# Mutating a nanobody against a bacterial DUF1905 domain-containing protein

Target sequence: MKLIEWEVSEDSYQEQIIIPKEIRDLAGEEGISTEVKQKTAVEILNLNTGESYSGRLAITGTNQLYLPVEIQKMLKGSGQIRIRLL

Starting nanobody: DVQLVESGGGLVQPGGSLRLSCAASGDVSRINSMGWYRQAPGKQRELVATITKSDIPNYADSVKGRFTISRDNAKNTVYLQMNSLRPEDTAVYYCNAAVRRSRYLSDEYWGQGTLVTVSS

Computed backbone of the complex, before any changes:
């Protein structure tokens, strides 16, 4: 079974994270929706602390995942996260 | 190309302990993470714990403080130490591995499962 996932490294996480075009294309091939104004199921793992979030996040008009402030706090300006489409 | 073999399941009384093992074989060099999921009858499979190749653990809220995941890199084996077991922990426990295929893709592999029953 295929898992679609990528790592992001930032000094401080903003309200939105870009979904790379290759990820969107792979998601389409596997039947996972990343359509604008929809929610997509994700898992976000803080690769430094092991804290995680699993749930459905909105896709913005610029093809980005919207990060609620609670998730931004969980990331605590982390250096690395892994995002996995569910 | 990766095979996972679970062991250590069984019958245990509430409050007891059990240790599960999952040995990985085959093309193990590209394993990015391993973990445990469980499925009780009539329920969806749920995450229990995962561990990355950097030994970063993550736990479901329902098992935090009671279960510990660990890894023996030399043996390509992951363990789940389950303490303070409760009847609601009764499930088939599945080992899982994510094996990197490319920058954005991994292949997911599952074991056959090992039954854990917590009952008086």

Residues are numbered sequentially along each chain, not by an antibody scheme. All structures and changes in binding are computed, not measured.

The site consists mainly of target strands, with neighbouring loops and a helix. In the binder's CDR3, Tyr104, Ser106 and Glu108 pair backbone to backbone with target Glu5, Leu3 and Met1, respectively. In CDR2, Asn58 rests against target Leu45 and hydrogen-bonds to target Gly50 and Ser52. Each variant is built on the best design so far, called the baseline.

## Tyr104→Arg

Against the baseline, Tyr104→Arg likely loses on binding by a wide margin. The tyrosine in CDR3 lies against target Trp6, Glu22 and Ile23, whereas the arginine variant has no reliable placement on the target. Despite the nearby glutamate, this partly hydrophobic patch may be a poor home for a long, charged side chain.

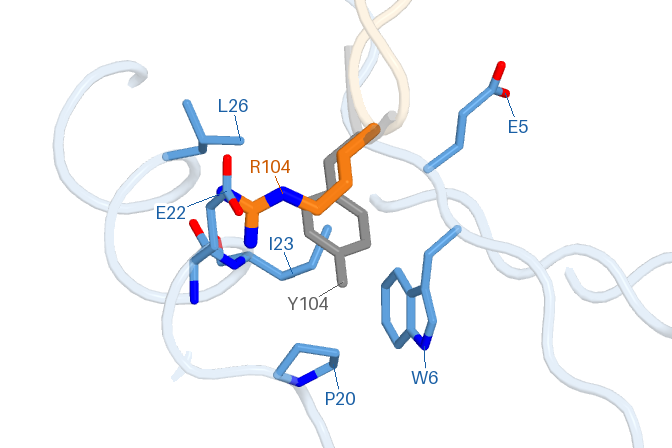
Tyr104→Arg overlaid on the earlier pose near target Trp6, Glu22 and Ile23, with the old side chain gray, the new one orange and target residues blue. In every panel, a dashed line is a polar contact in that particular model; the discussion ignores those that don't recur across predictions.

## Asn58→Arg and Leu105→Met

Versus the baseline, the variant with Asn58→Arg and Leu105→Met is probably a far weaker binder. It replaces the asparagine that bonds to target Gly50 and Ser52, along with the CDR3 leucine that touches target Lys2. The resulting complex is too uncertain to interpret, and neither mutation can be singled out.

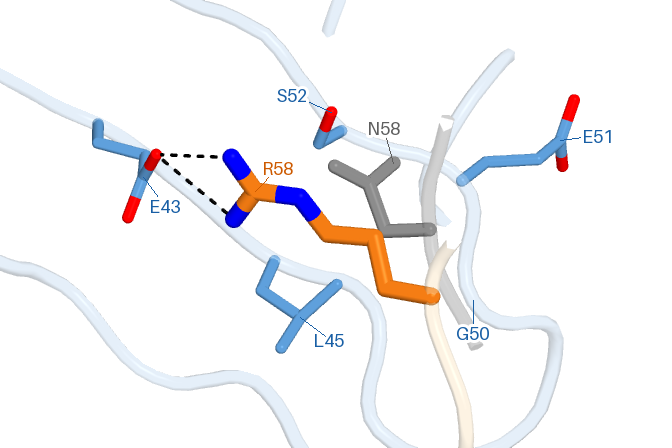
Asn58→Arg beside target Leu45, Gly50 and Ser52.

## Ser54→Asp and Tyr59→Trp

Two changes are made to CDR2: Ser54→Asp and Tyr59→Trp. The predicted outcome for binding is an improvement, and both enter the baseline.

Neither original residue touches the target consistently, nor does Asp54. Trp59, however, settles against target Thr49 and Gly50, and its backbone hydrogen-bonds to Gly50 and Ser52. Elsewhere, binder Ser33 and Tyr37 gain bonds to target Arg84 and Glu43, respectively, while binder Asn58 loses its bond to Ser52. The larger ring may help seat CDR2 along the target, although Trp59 is never tested alone.

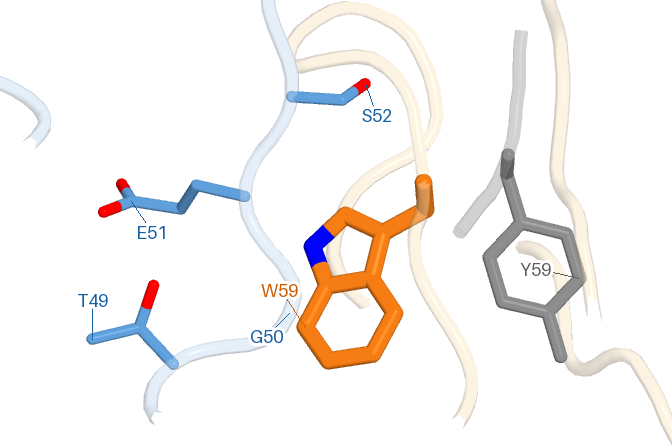
Tyr59→Trp with target Thr49, Gly50, Glu51 and Ser52.

## Asn32→Leu and Ser106→Thr

Against the baseline, Asn32→Leu with Ser106→Thr is predicted to leave the nanobody a much poorer binder. Asn32 in CDR1 and Ser106 in CDR3 both hydrogen-bond to target Glu5. Leucine's side chain cannot do this, and threonine adds a branch close to the paired backbone. Either could matter, but no dependable model of the complex emerges to distinguish them.

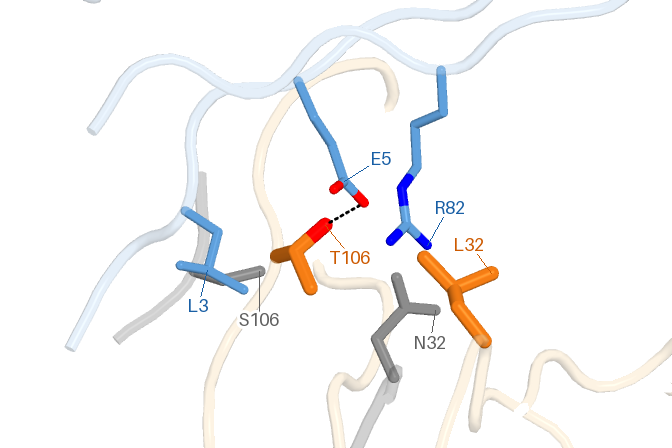
Asn32→Leu and Ser106→Thr near target Leu3, Glu5 and Arg82.

## Tyr104→Gly

Tyr104→Gly likely ties with the baseline on binding, so tyrosine stays. Glycine gives up the ring's contacts with target Trp6, Glu22 and Ile23 but keeps the backbone bond to Glu5.

Other contacts shift. Binder Arg100 gains a salt bridge to target Glu7, Asn58 regains its bond to target Ser52, and Ser106 leans on target Glu5, while binder Ser33 and Tyr37 lose their partners. These exchanges may offset the missing ring. The arginine result therefore seems to reflect what arginine adds more than what it removes.

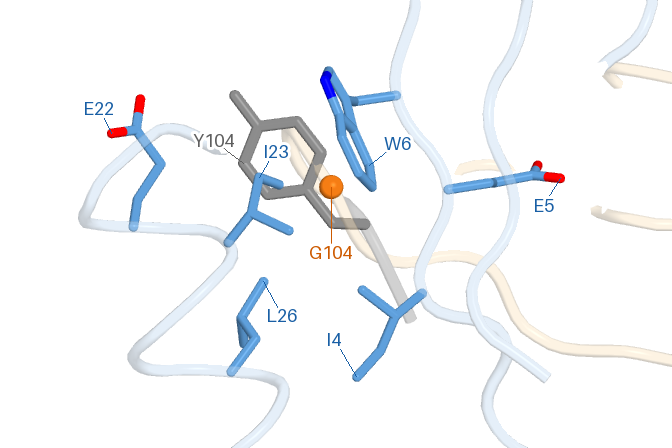
Tyr104→Gly facing target Glu5, Trp6, Glu22 and Ile23.

## Ser33→Asn

Versus the baseline, the Ser33→Asn variant is probably much the weaker binder. This CDR1 serine hydrogen-bonds to target Arg84. Asparagine can also accept a hydrogen bond, but its longer amide may not fit the same space. With the variant's position unresolved, that remains an inference.

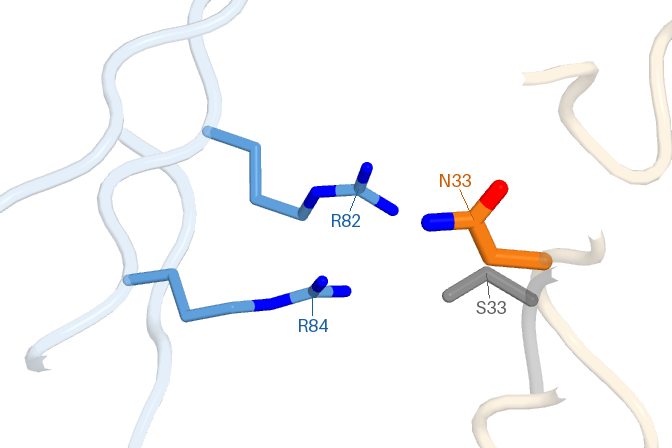
Ser33→Asn near target Arg82 and Arg84.

## Asn58→Arg

A single change is made to the binder: Asn58→Arg. The computed outcome for binding is a steep decline. In the baseline, Asn58 nestles against target Leu45 and Gly50 and bonds to the backbone of Asn46, Gly50 and Glu51. Arginine yields no trustworthy bound structure and is plausibly too long for this niche. It could by itself account for the earlier loss alongside Leu105→Met.

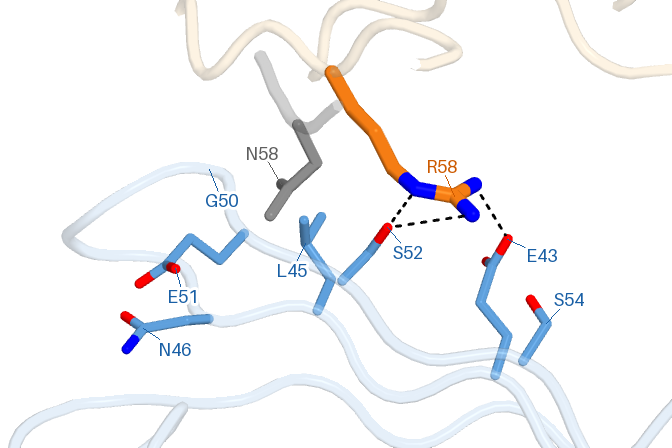
Asn58→Arg among target Leu45, Asn46, Gly50 and Glu51.

## Arg103→Ile and Tyr104→Pro

Together, Arg103→Ile and Tyr104→Pro are predicted to make a far poorer binder than the baseline. Arg103 only grazes target Glu22, while Tyr104 pairs with the backbone of target Glu5. Proline lacks an amide hydrogen and constrains the chain, so it could disrupt the pairing that glycine preserves. The new contacts are unknown, however, and isoleucine may contribute.

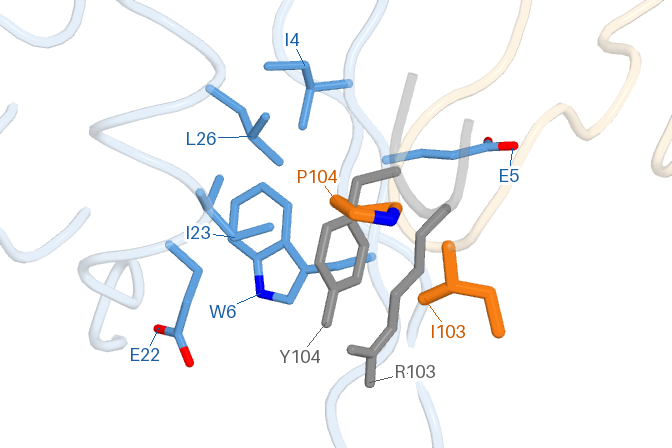
Arg103→Ile and Tyr104→Pro beside target Glu5, Trp6 and Glu22.

## Glu108→Lys

Against the baseline, Glu108→Lys likely loses heavily on binding. The CDR3 glutamate pairs with the backbone of target Met1 and lies against Met1 and Leu3. It has no salt bridge to lose, and the variant cannot be placed with confidence, so the contacts do not explain the result. A positive charge may be unwelcome near the target's amino terminus.

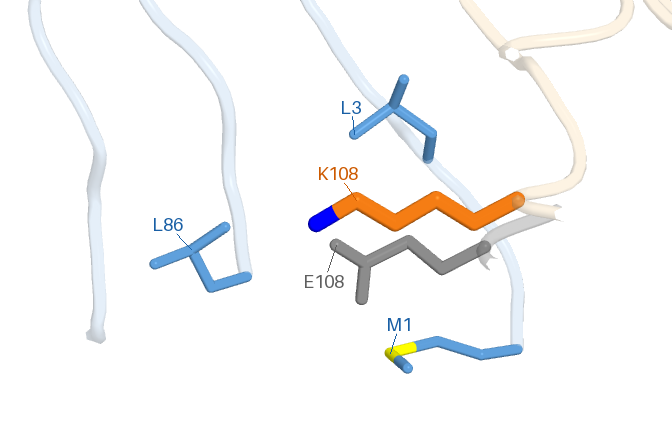
Glu108→Lys near target Met1, Leu3 and Leu86.

## Asn58→Leu and Leu105→Val

The variant carrying Asn58→Leu and Leu105→Val is probably a far weaker binder than the baseline. Position 58 loses the amide that bonds to the target backbone, and valine shortens a side chain that reaches target Lys2 and Glu30. No clear binding arrangement emerges, and this pair alone cannot separate the two effects.

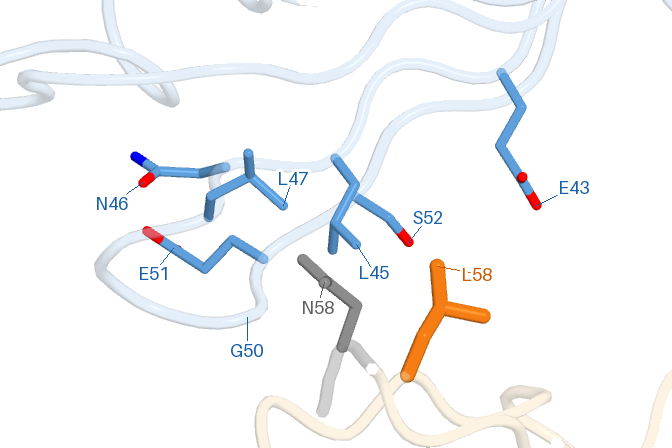
Asn58→Leu beside target Glu43, Leu45, Asn46 and Gly50.

## Asn58→Leu

One change is made to the binder: Asn58→Leu. The expected outcome for binding is a large decline, so the valine is not needed for a loss. Again the complex is poorly defined. Leucine is only somewhat larger than asparagine, but its methyl groups may crowd the backbone of target Asn46, Gly50 and Glu51 while offering no hydrogen bonds.

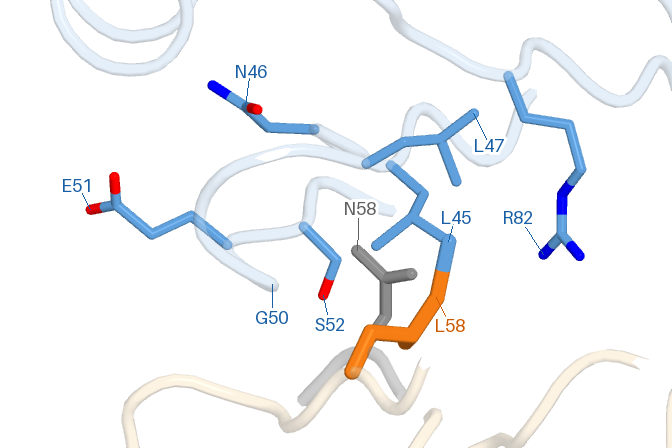
Asn58→Leu among target Leu45, Asn46, Gly50 and Glu51.

## Tyr104→Arg and Ser106→Arg

Against the baseline, Tyr104→Arg with Ser106→Arg is predicted to leave a much poorer binder. Both original residues pair with the target's first strand and touch hydrophobic side chains there, Trp6 and Leu3. The variant finds no convincing fit. Since Tyr104→Arg already fares badly alone, this says little about arginine at 106.

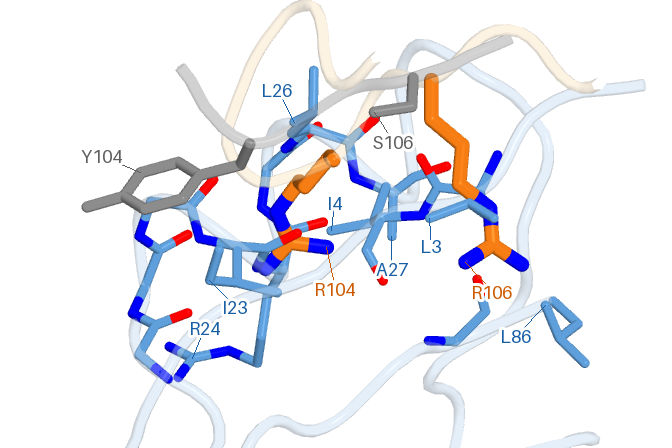
Tyr104→Arg and Ser106→Arg overlaid on the earlier pose, with target Leu3, Glu22, Ile23 and Leu26.

## Pro57→Gln and Asn58→His

Pro57→Gln with Asn58→His likely loses badly to the baseline on binding. Pro57 only brushes target Gly50, though its rigidity may shape CDR2. Histidine puts a ring where Asn58 fits closely against the target backbone. Crowding would agree with the other mutations at 58, but the new contacts are uncertain and neither change is isolated.

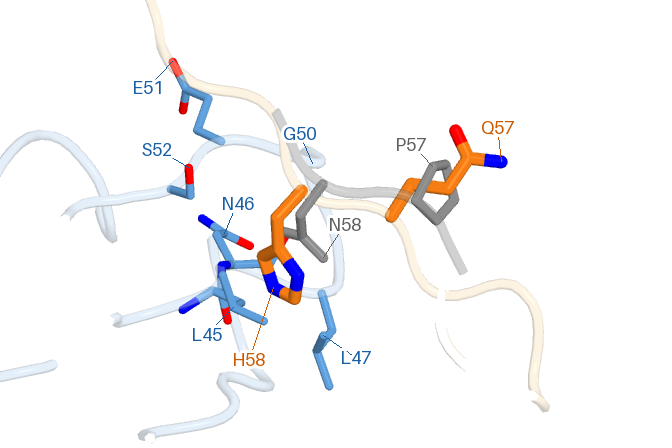
Pro57→Gln and Asn58→His overlaid on the earlier pose near target Leu45, Asn46 and Gly50.

## Thr52→Phe

Versus the baseline, the Thr52→Phe variant is probably the stronger binder, and it is carried forward. The CDR2 threonine scarcely reaches target Arg82, whereas phenylalanine contacts target Glu5, Leu45, Arg82 and Arg84. The binder's framework Leu47 also meets target Glu43. The ring appears to fill unused space: even a charged surface offers hydrocarbon stems and flat arginine groups for an aromatic side chain to lie on.

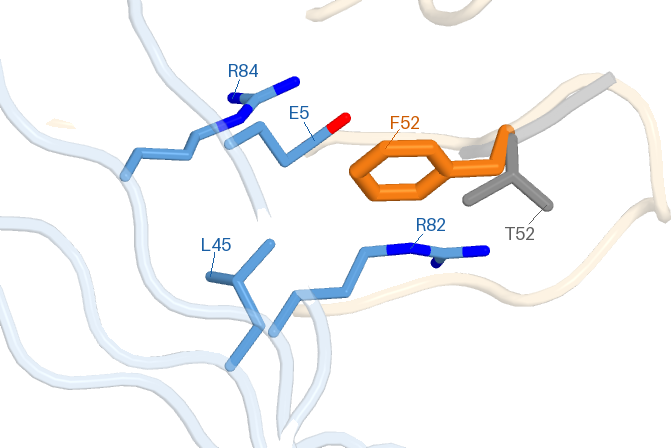
Thr52→Phe with target Glu5, Leu45, Arg82 and Arg84.

## Ser106→Leu

A change is made to CDR3: Ser106→Leu. The modelled outcome for binding is an improvement, making this the new baseline. By this stage, the serine touches target Leu3 and pairs with its backbone but no longer bonds to Glu5. Leucine keeps the Leu3 interactions and adds packing against Glu5, which probably explains the gain. A hydroxyl is evidently not required here.

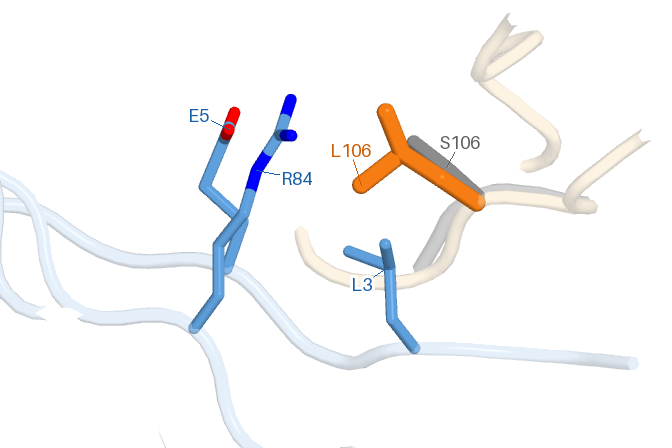
Ser106→Leu near target Leu3, Glu5 and Arg84.

## Ile56→Val

Against the baseline, Ile56→Val is predicted to leave binding about unchanged, so isoleucine stays. Either CDR2 side chain makes only glancing contact with target Leu47, which suggests that one methyl group matters little here. Binder Asn32 regains a hydrogen bond to target Glu5 without evident benefit.

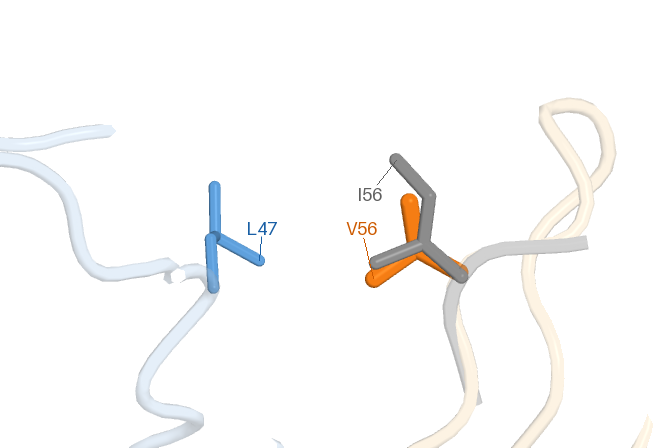
Ile56→Val beside target Leu47.

## Asn58→Ala

Against the baseline, Asn58→Ala likely ties on binding and is not carried forward. Alanine still touches target Leu45 but gives up the Gly50 packing and the bonds to the target backbone. Binder Asp54 gains a salt bridge to target Arg82 and Asn32 bonds to target Glu5, while binder Leu106 loses its Glu5 contact.

Asparagine's hydrogen bonds thus appear dispensable, at least in this baseline. Arginine and leucine may fare badly because they fit poorly, a problem that small alanine avoids.

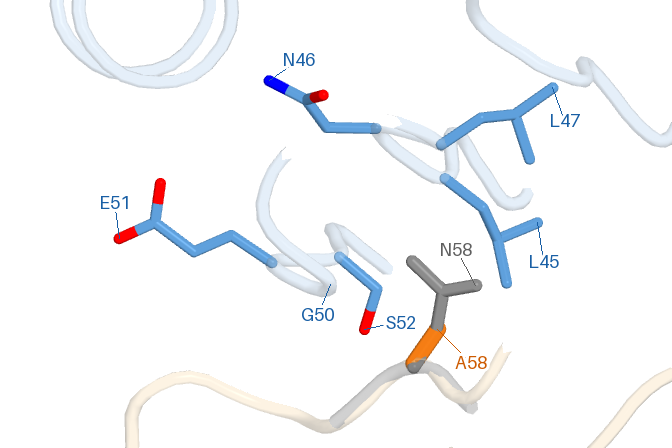
Asn58→Ala among target Leu45, Asn46, Gly50 and Glu51.

## The final design: Thr52→Phe, Ser54→Asp, Tyr59→Trp and Ser106→Leu

Best sequence overall: DVQLVESGGGLVQPGGSLRLSCAASGDVSRINSMGWYRQAPGKQRELVATIFKDDIPNWADSVKGRFTISRDNAKNTVYLQMNSLRPEDTAVYYCNAAVRRSRYLLDEYWGQGTLVTVSS

This nanobody is predicted to bind far better than the starting design, with moderate confidence in its modelled interface.

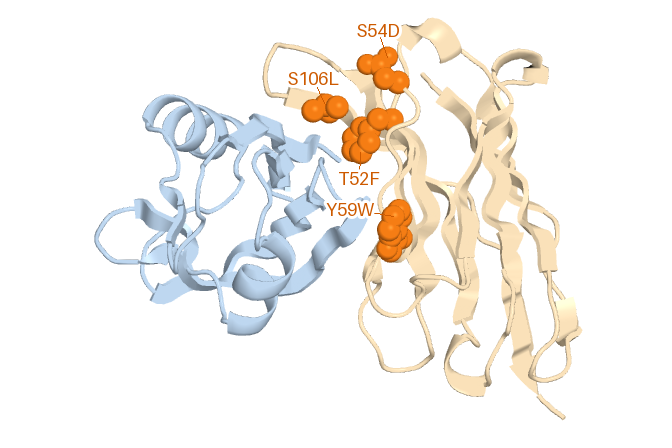
The final complex, with the target pale blue, the binder pale orange and the mutated side chains as orange spheres.

## What this target wants from a binder

The predictions favor backbone pairing in two places: binder positions 104, 106 and 108 along target Met1 to Glu5, and binder position 59 beside target Gly50 and Ser52. Around these, they reward added packing from an aromatic ring at binder position 52 and leucine at 106. Tryptophan at 59 is favored in combination with Asp54.

Elsewhere on the binder, they favor serine at 33 facing target Arg84, a compact asparagine or alanine at 58, and glutamate over lysine at 108. Position 104 accepts tyrosine or glycine, both of which keep the backbone bond.

The clearest choices to avoid are arginine or leucine at 58, arginine at 104, asparagine at 33 and lysine at 108. Histidine at 58 and proline at 104 are suspect, though tested only with other mutations. Overall, the predictions favor adding bulk where there seems to be room, while keeping side chains small where the fit is already close.